# Fitting a nanobody to the helices of UPF0342 protein AXF21_01340

How does a binder grip a helical surface where glutamines and charged groups lie among methionines and aromatic rings? Covering nonpolar groups generally pays, but polar groups taken out of water need new partners. This is the problem that the target, UPF0342 protein AXF21_01340, poses for a nanobody.

Target sequence: MNVYDTAHNLANAIKESQEYKDYAALKEKIDANPELSGMMKDFESKQLDLQTRQMVGEEVTEDAQKTVQELYAIVMKDPSAAAYLQAQMRFSIMMNDVYKILGDAMGIGNPQ

Starting nanobody: DVQLVESGGGLVQPGGSLRLSCAASGFTQRSAAEGWFRQAPGKEREFIGAILLASGLPFYAVSVKGRFTISRDNSKNTLYLQMNSLRPEDTAVYYCAAGRNTRPDGFIFWYWGQGTLVTVSS

Predicted structure:
Amino acid sequence: MNVYDTAHNLANAIKESQEYKDYAALKEKIDANPELSGMMKDFESKQLDLQTRQMVGEEVTEDAQKTVQELYAIVMKDPSAAAYLQAQMRFSIMMNDVYKILGDAMGIGNPQ
Amino acid sequence: DVQLVESGGGLVQPGGSLRLSCAASGFTQRSAAEGWFRQAPGKEREFIGAILLASGLPFYAVSVKGRFTISRDNSKNTLYLQMNSLRPEDTAVYYCAAGRNTRPDGFIFWYWGQGTLVTVSS
């Protein structure tokens, strides 16, 4: 059994998991709603911008924080968006565990 | 050299309250999010809630909304989990976590503390 065959088996196992199925179904539902998808992407982009500013030591203004908080509140009125966030977190836990197994085996550690 | 150290776990009666603390040390850059997860024996790890640090936005799993509150003291670099109205089902090892967003699609990669045991029993 070679590395690439085993990697494909792992990918198939991930795709068959309930964690992935829930996440993928909700993501597809979000993506099929252009208004919600657009607002979700806007939220994600603005949150990433604030995160980037924080990481490089730039001040994050109160107005910028309020904008992100308000957009989140609007997006979360849709029950599918709330469910998607939960599913994303559950799937992320599984993927983090998979990546940790691979990293530990290769001696590639977590960042300091 | 990045460490998350939980404290405050213990035995508490049903209906009681407990506050967990998480001290972060060794960080060379700020996390995108900080949060709490738990794992009961024989069960999968469960997301409890998190704060997105740049925006201050908190969010919680449905299972704990209204009972658990996450807060952060930035001056002490300490994250807290206030747990109220505890039930036997809340018995678990509770993990403090810090996360980085390393992908444009918003996935967060979590790094976990060692965990602190919370037992809710009469």

Every structure and every verdict on binding here comes from computation, not experiment. Numbering is sequential along each chain and follows no antibody scheme. Each round makes substitutions in the parent, the best binder so far.

## 1. R30S and A54L

Binder Arg30 in CDR1 grazes target Gln54 and Met55. Ala54 in CDR2 rests against target Leu50 and Gln54, its backbone hydrogen-bonding to Gln54 and Gln65. What do R30S and A54L do?

They are strongly disfavored by the calculation. No reliable pose emerges, so contacts cannot tell us which substitution is responsible.

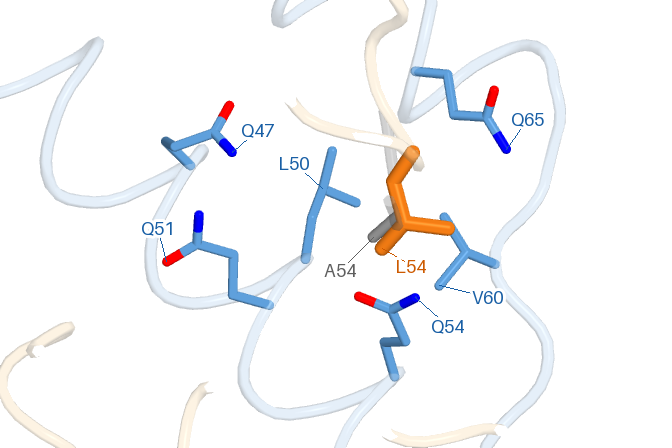
A54L among target Leu50, Gln54 and Gln65, with the old side chain gray, the new one orange and target residues blue. The close-ups each come from a single predicted structure, whose polar contacts are dashed; the discussion ignores those that don't recur across predictions.

## 2. R103L

Arg103 in CDR3 has no lasting contact with the target. Does R103L matter?

It is predicted to stabilize the complex, and this design becomes the parent. In a shifted pose, Leu103 lies against target Gln88, while the backbones of binder Phe107 and Phe109 gain hydrogen bonds to target Ser92 and Asn96. Leucine is easier to bury than arginine, which may let the loop settle closer.

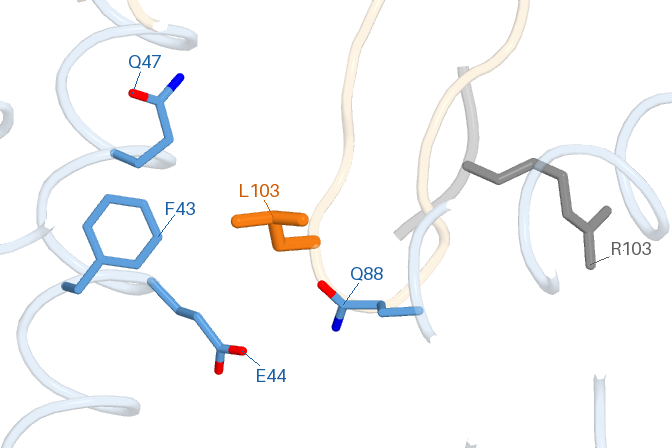
R103L near target Phe43, Glu44, Gln47 and Gln88, with the old binder laid onto the new pose.

## 3. L52D and F59L

In CDR2, Leu52 leans on target Gln47, and Phe59 on target Tyr72. What follows from L52D with F59L?

The pair is expected to reduce affinity. The pose moves, Asp52 hydrogen-bonds to target Gln47 and Gln51, and Leu59 meets target Gln86 and Met89 instead of Tyr72. The new bonds may not repay the cost of burying a charge and giving up an aromatic contact.

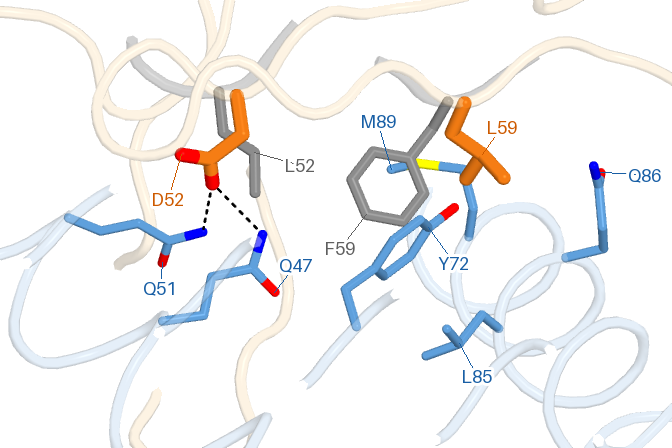
L52D and F59L with target Gln47, Gln51, Tyr72, Gln86 and Met89.

## 4. A33S and I108W

Ala33 in CDR1 has no steady partner, and Ile108 in CDR3 only brushes target Asn96. How do A33S and I108W fare?

They are predicted to be neutral, and the parent stays. Trp108 covers target Met95 and Asn96, but binder Gln29 loses its backbone hydrogen bond to target Gln54. Gains and losses may roughly cancel.

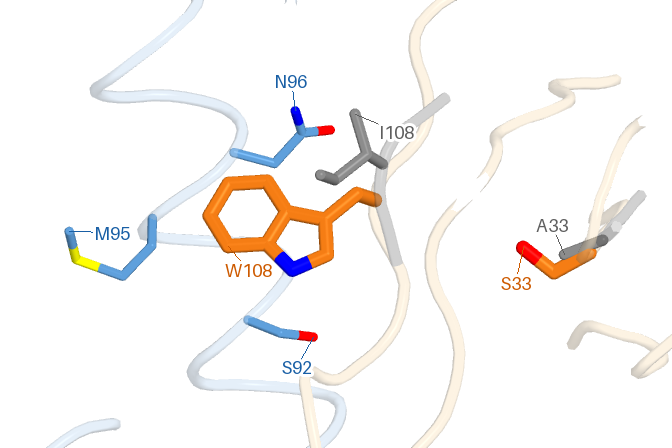
I108W and A33S, shown with target Ser92, Met95 and Asn96.

## 5. S31H and L57M

The backbone of Ser31 in CDR1 bonds to target Gln54, while Leu57 in CDR2 nestles among target Phe43, Gln69 and Tyr72. What about S31H with L57M?

This design is inferior by the score. His31 keeps the bond and Met57 adds target Val68 to the old partners, though binder Gln29 loses its backbone bond. The contacts give no clear cause, but flexible methionine may cost more to hold still.

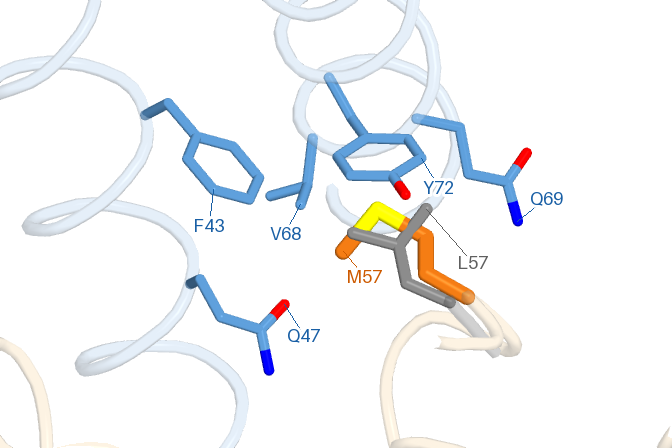
L57M among target Phe43, Val68, Gln69 and Tyr72.

## 6. P58G and F107Y

Pro58 in CDR2 skims target Tyr72. Phe107 in CDR3 sits on target Met89 and Ile93, with a backbone bond to Ser92. Where do P58G and F107Y lead?

Together they are predicted to destabilize the complex. The pose changes, Tyr107 lands on target Met95 and Tyr99, and the Ser92 bond goes. Either a looser CDR2 backbone or the added hydroxyl could be responsible.

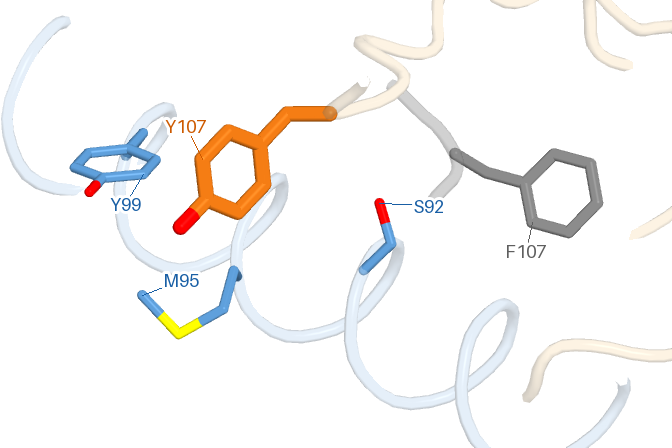
F107Y near target Ser92, Met95 and Tyr99, with the old binder overlaid on the new pose.

## 7. A54F and F107H

Binder Ala54 touches target Leu50 and bonds through its backbone to Gln65, while binder Phe107 still lies on target Met89 and Ile93. What if we make A54F and F107H?

The pair is predicted to be severely deleterious. No trustworthy pose results, so crowding at one position and added polarity at the other remain guesses.

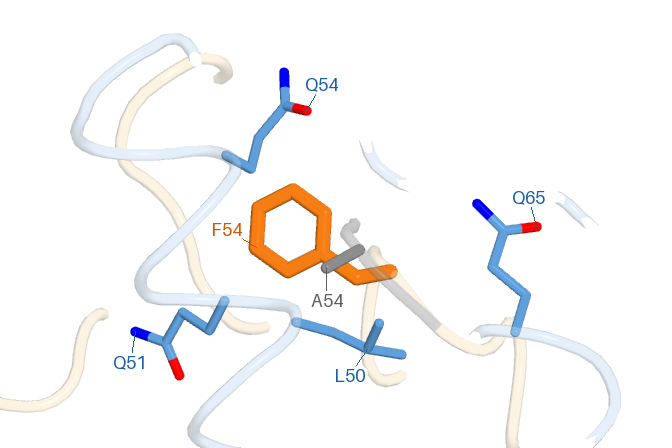
A54F with target Leu50, Gln51, Gln54 and Gln65.

## 8. Q29L and R100L

Gln29 in CDR1 makes a backbone bond to target Gln54, and Arg100 in CDR3 lies along target Met55. How does the interface take Q29L and R100L?

They are disfavored by the calculation. Neither leucine finds a lasting partner, so the substitutions probably trade useful contacts for exposed nonpolar surface.

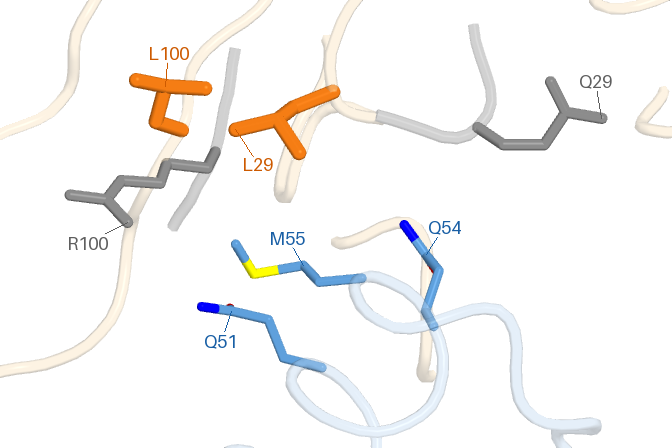
R100L and Q29L with target Gln51, Gln54 and Met55.

## 9. A54K and G56Q

In CDR2, Ala54 meets target Leu50 and Gln65, whereas Gly56 makes no steady contact. What comes of A54K with G56Q?

The combination is expected to reduce affinity. The binder shifts, and Lys54 leaves both old partners to lie against target Gln54 and bond to its backbone. Gln56 finds no partner, and binder Gln29 and Ser31 lose their backbone bonds. The long lysine may not fit where alanine does.

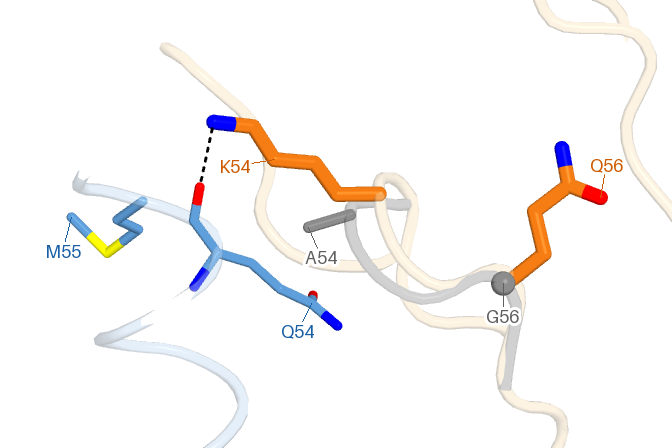
A54K and G56Q with target Gln54 and Met55, the old binder superimposed on the new pose.

## 10. N101K and I108W

In CDR3, Asn101 just reaches target Gln51, and Ile108 grazes target Asn96. What happens when I108W comes with N101K?

This pair is expected to enhance affinity and is carried forward. The pose shifts, placing Trp108 on target Met89 with backbone bonds to Ser92 and Asn96. Lys101 lightly touches target Glu44 and nearby residues. The binder's own Glu44 gains a salt bridge to target Arg90 but nears the like-charged Glu19, and binder Gln29 and Ser31 lose their backbone bonds. Since I108W with A33S is predicted to be neutral, any benefit from the large ring may depend on its companion.

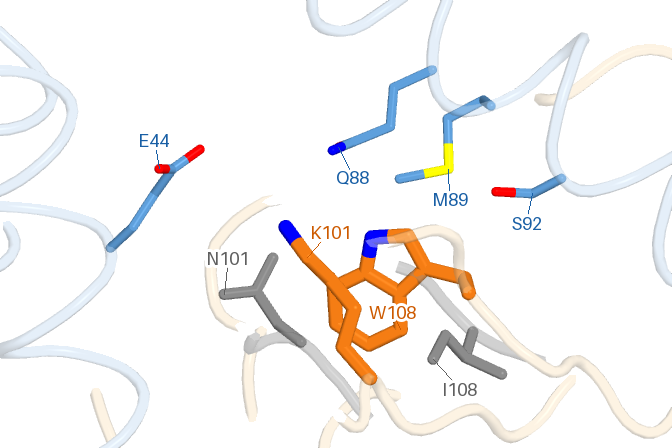
I108W and N101K with target Glu44, Gln88, Met89 and Ser92, the old binder laid onto the new pose.

## 11. S55Y and Y111L

Ser55 in CDR2 hydrogen-bonds to target Gln47, touches Val68 and makes a backbone bond to Gln69. Tyr111 in CDR3 rests on target Gln112. How do S55Y and Y111L compare?

The variant is inferior by the score. Tyr55 keeps the Gln47 bond and spreads onto target Phe43 and Tyr72, but binder Leu52 and Ala54 lose their packing against target Gln47 and Leu50. Leu111 has no steady partner. The bulky ring may displace its neighbors, though losing Tyr111 could matter as much.

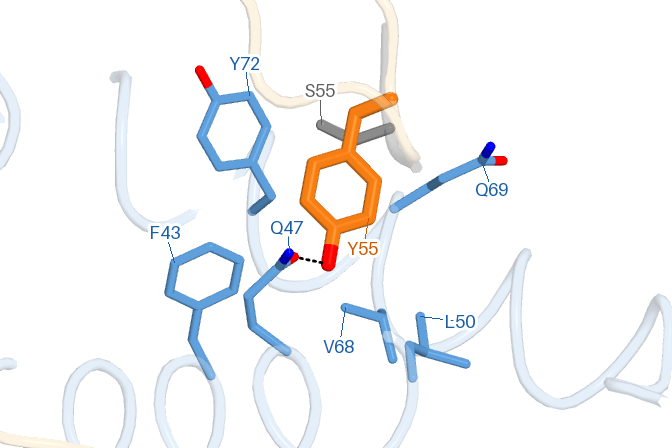
S55Y among target Phe43, Gln47, Val68 and Tyr72, with the old binder overlaid on the new pose.

## 12. P104K and Y111L

Pro104 in CDR3 presses against target Glu44 and Leu48, and binder Tyr111 against target Gln112. What does P104K with Y111L bring?

It is predicted to destabilize the complex greatly. Neither new residue holds a contact, and binder Asp105 loses its salt bridge to target Lys27 and its backbone bond to Tyr23. Proline's rigidity may help position that neighbor, although P104K is not tested alone.

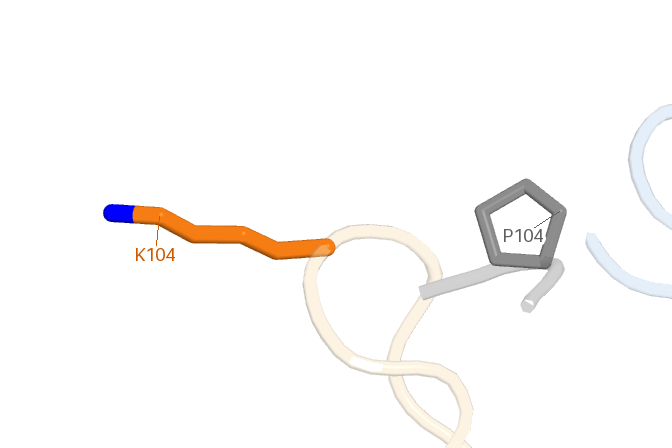
P104K, with the old binder laid onto the new pose and no target residue close enough to draw.

## 13. G106F

Gly106 in CDR3 bonds through its backbone to target Gln88. What does adding a ring with G106F do?

The substitution is heavily disfavored by the calculation. Phe106 merely brushes target Tyr23 and Gln88, and the bond disappears. Binder Pro104 also leaves target Glu44, and binder Asp105 loses its bond to target Tyr23. The ring seems to pry this stretch of loop away.

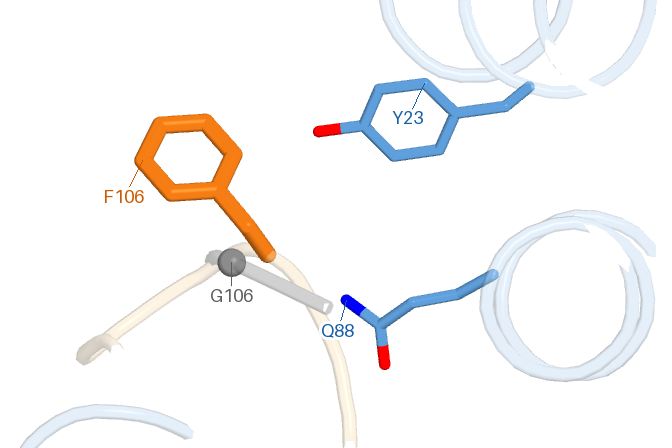
G106F beside target Tyr23 and Gln88.

## 14. A54L

Binder Ala54 now fits against target Leu50 and Gln54, with its backbone bonded to Gln65. What does A54L do by itself?

It is predicted to be deleterious. Leu54 keeps both packing partners but loses the backbone bond, and binder Ser55 and Leu57 lose their respective links to target Gln47 and Phe43. Extra bulk probably holds CDR2 off the helices, which would also fit the phenylalanine and lysine variants.

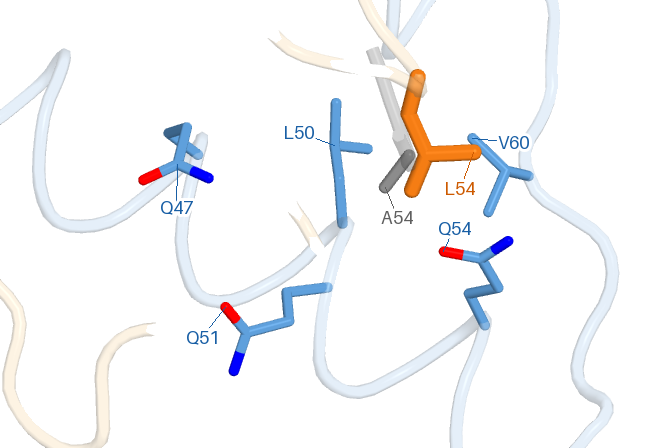
A54L among target Gln47, Leu50, Gln51, Gln54 and Val60.

## 15. F107H

In this parent, binder Phe107 lies among target Phe91, Ser92, Met95 and Tyr99. How does F107H fare alone?

It is expected to reduce affinity sharply. His107 gains a hydrogen bond to Tyr99 but no longer reaches Phe91. This largely nonpolar patch apparently prefers a nonpolar ring, in keeping with the earlier tyrosine variant.

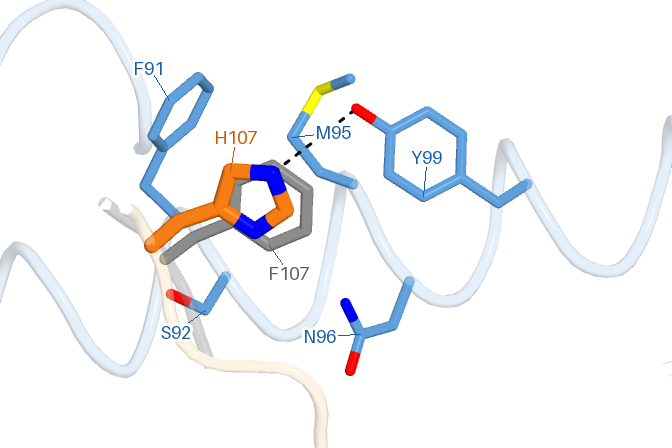
F107H with target Phe91, Ser92, Met95 and Tyr99.

## 16. L52D and R100V

Binder Leu52 rests on target Gln47. Binder Arg100 now lies against target Gln112 and bonds to its backbone. What should we expect from L52D with R100V?

The result is far inferior by the score. Asp52 and Val100 only graze target Gln47 and Gln51, respectively, and binder Ser55 loses its bond to Gln47. Both substitutions seem to surrender useful packing, but their shares cannot be separated.

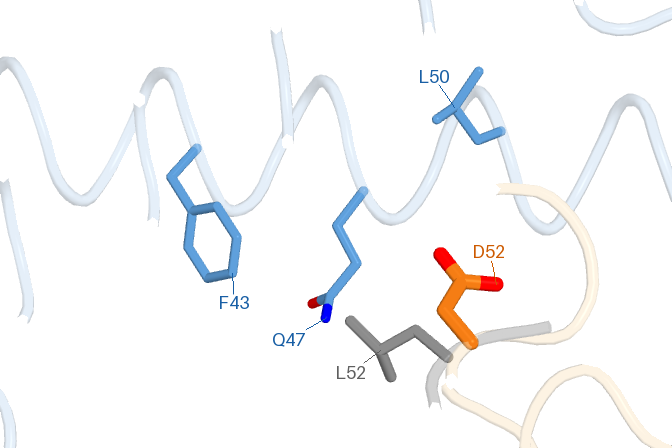
L52D near target Phe43, Gln47 and Leu50.

## 17. R30T and F107H

Binder Arg30 skims target Met55, while binder Phe107 occupies the patch around target Phe91 and Tyr99. How does F107H behave alongside R30T?

The pair is predicted to be strongly deleterious. The pose moves, neither new residue keeps a steady contact, and binder Phe47, Leu52 and Ala54 lose packing. Given round 15, the histidine could be enough to explain this.

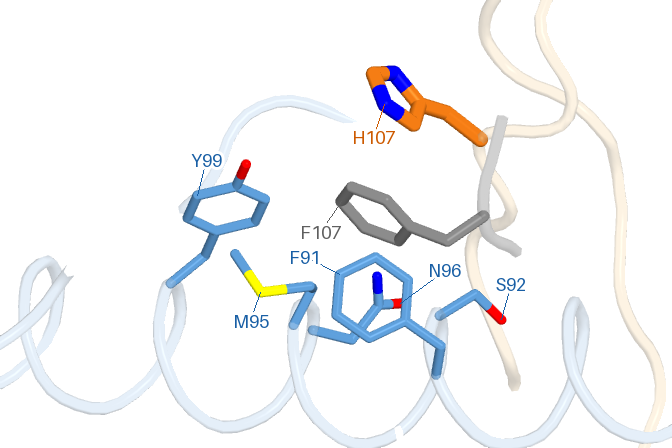
F107H, shown with target Phe91, Met95, Asn96 and Tyr99.

## 18. T102R and G106D

In CDR3, Thr102 has no steady partner, and Gly106 makes its backbone bond to target Gln88. What do two new charges, T102R and G106D, do?

They are predicted to be beneficial, and the design becomes the parent. Asp106 preserves the bond, so glycine is not required for it, while Arg102 makes no lasting contact. Binder Ala54 gains target Gln51, and binder Pro104 loses target Leu48. These small changes do not explain the improvement.

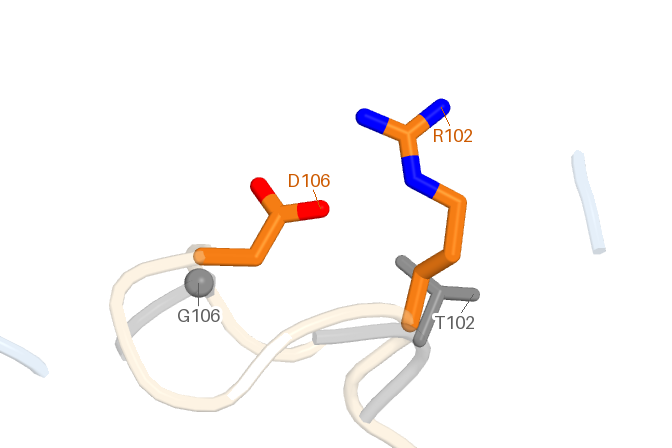
G106D and T102R, with no target residue near enough to draw.

## What does this target want?

The best design comes from round 18 and carries N101K, T102R, R103L, G106D and I108W. It is far superior to the start by the score, though its interface is predicted with only moderate confidence.

Final nanobody: DVQLVESGGGLVQPGGSLRLSCAASGFTQRSAAEGWFRQAPGKEREFIGAILLASGLPFYAVSVKGRFTISRDNSKNTLYLQMNSLRPEDTAVYYCAAGRKRLPDDFWFWYWGQGTLVTVSS

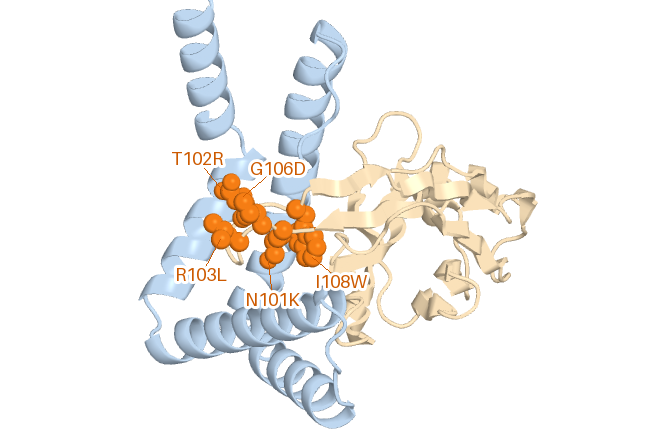
The final complex, with the target pale blue, the binder pale orange and side chains that differ from the start as orange spheres.

In CDR2, the predictions favor small residues at 54 and 55, whose backbones bond to target Gln65 and Gln69. Nonpolar Leu52, Leu57 and Phe59 flank them, covering target Gln47, Phe43 and Tyr72.

In CDR3, they favor leucine over arginine at 103, phenylalanine at 107 against target Phe91, Met95 and Tyr99, and Trp108 paired with Lys101. The tryptophan joins framework Phe37 and Phe47 around target Met89. Binder Lys101 and Asp105 form modelled salt bridges with target Glu44 and Lys27, probably helped by binder Pro104. Position 106 suits a residue that preserves the backbone bond to target Gln88, such as glycine or, alongside Arg102, aspartate.

The predictions argue most directly against bulk at binder position 54, phenylalanine at 106 and histidine at 107. Paired substitutions also cast doubt on aspartate at 52 and on replacing Arg100 or Tyr111. Overall, they favor side chains that cover the target's nonpolar patches while leaving the loop backbones close enough to hydrogen-bond.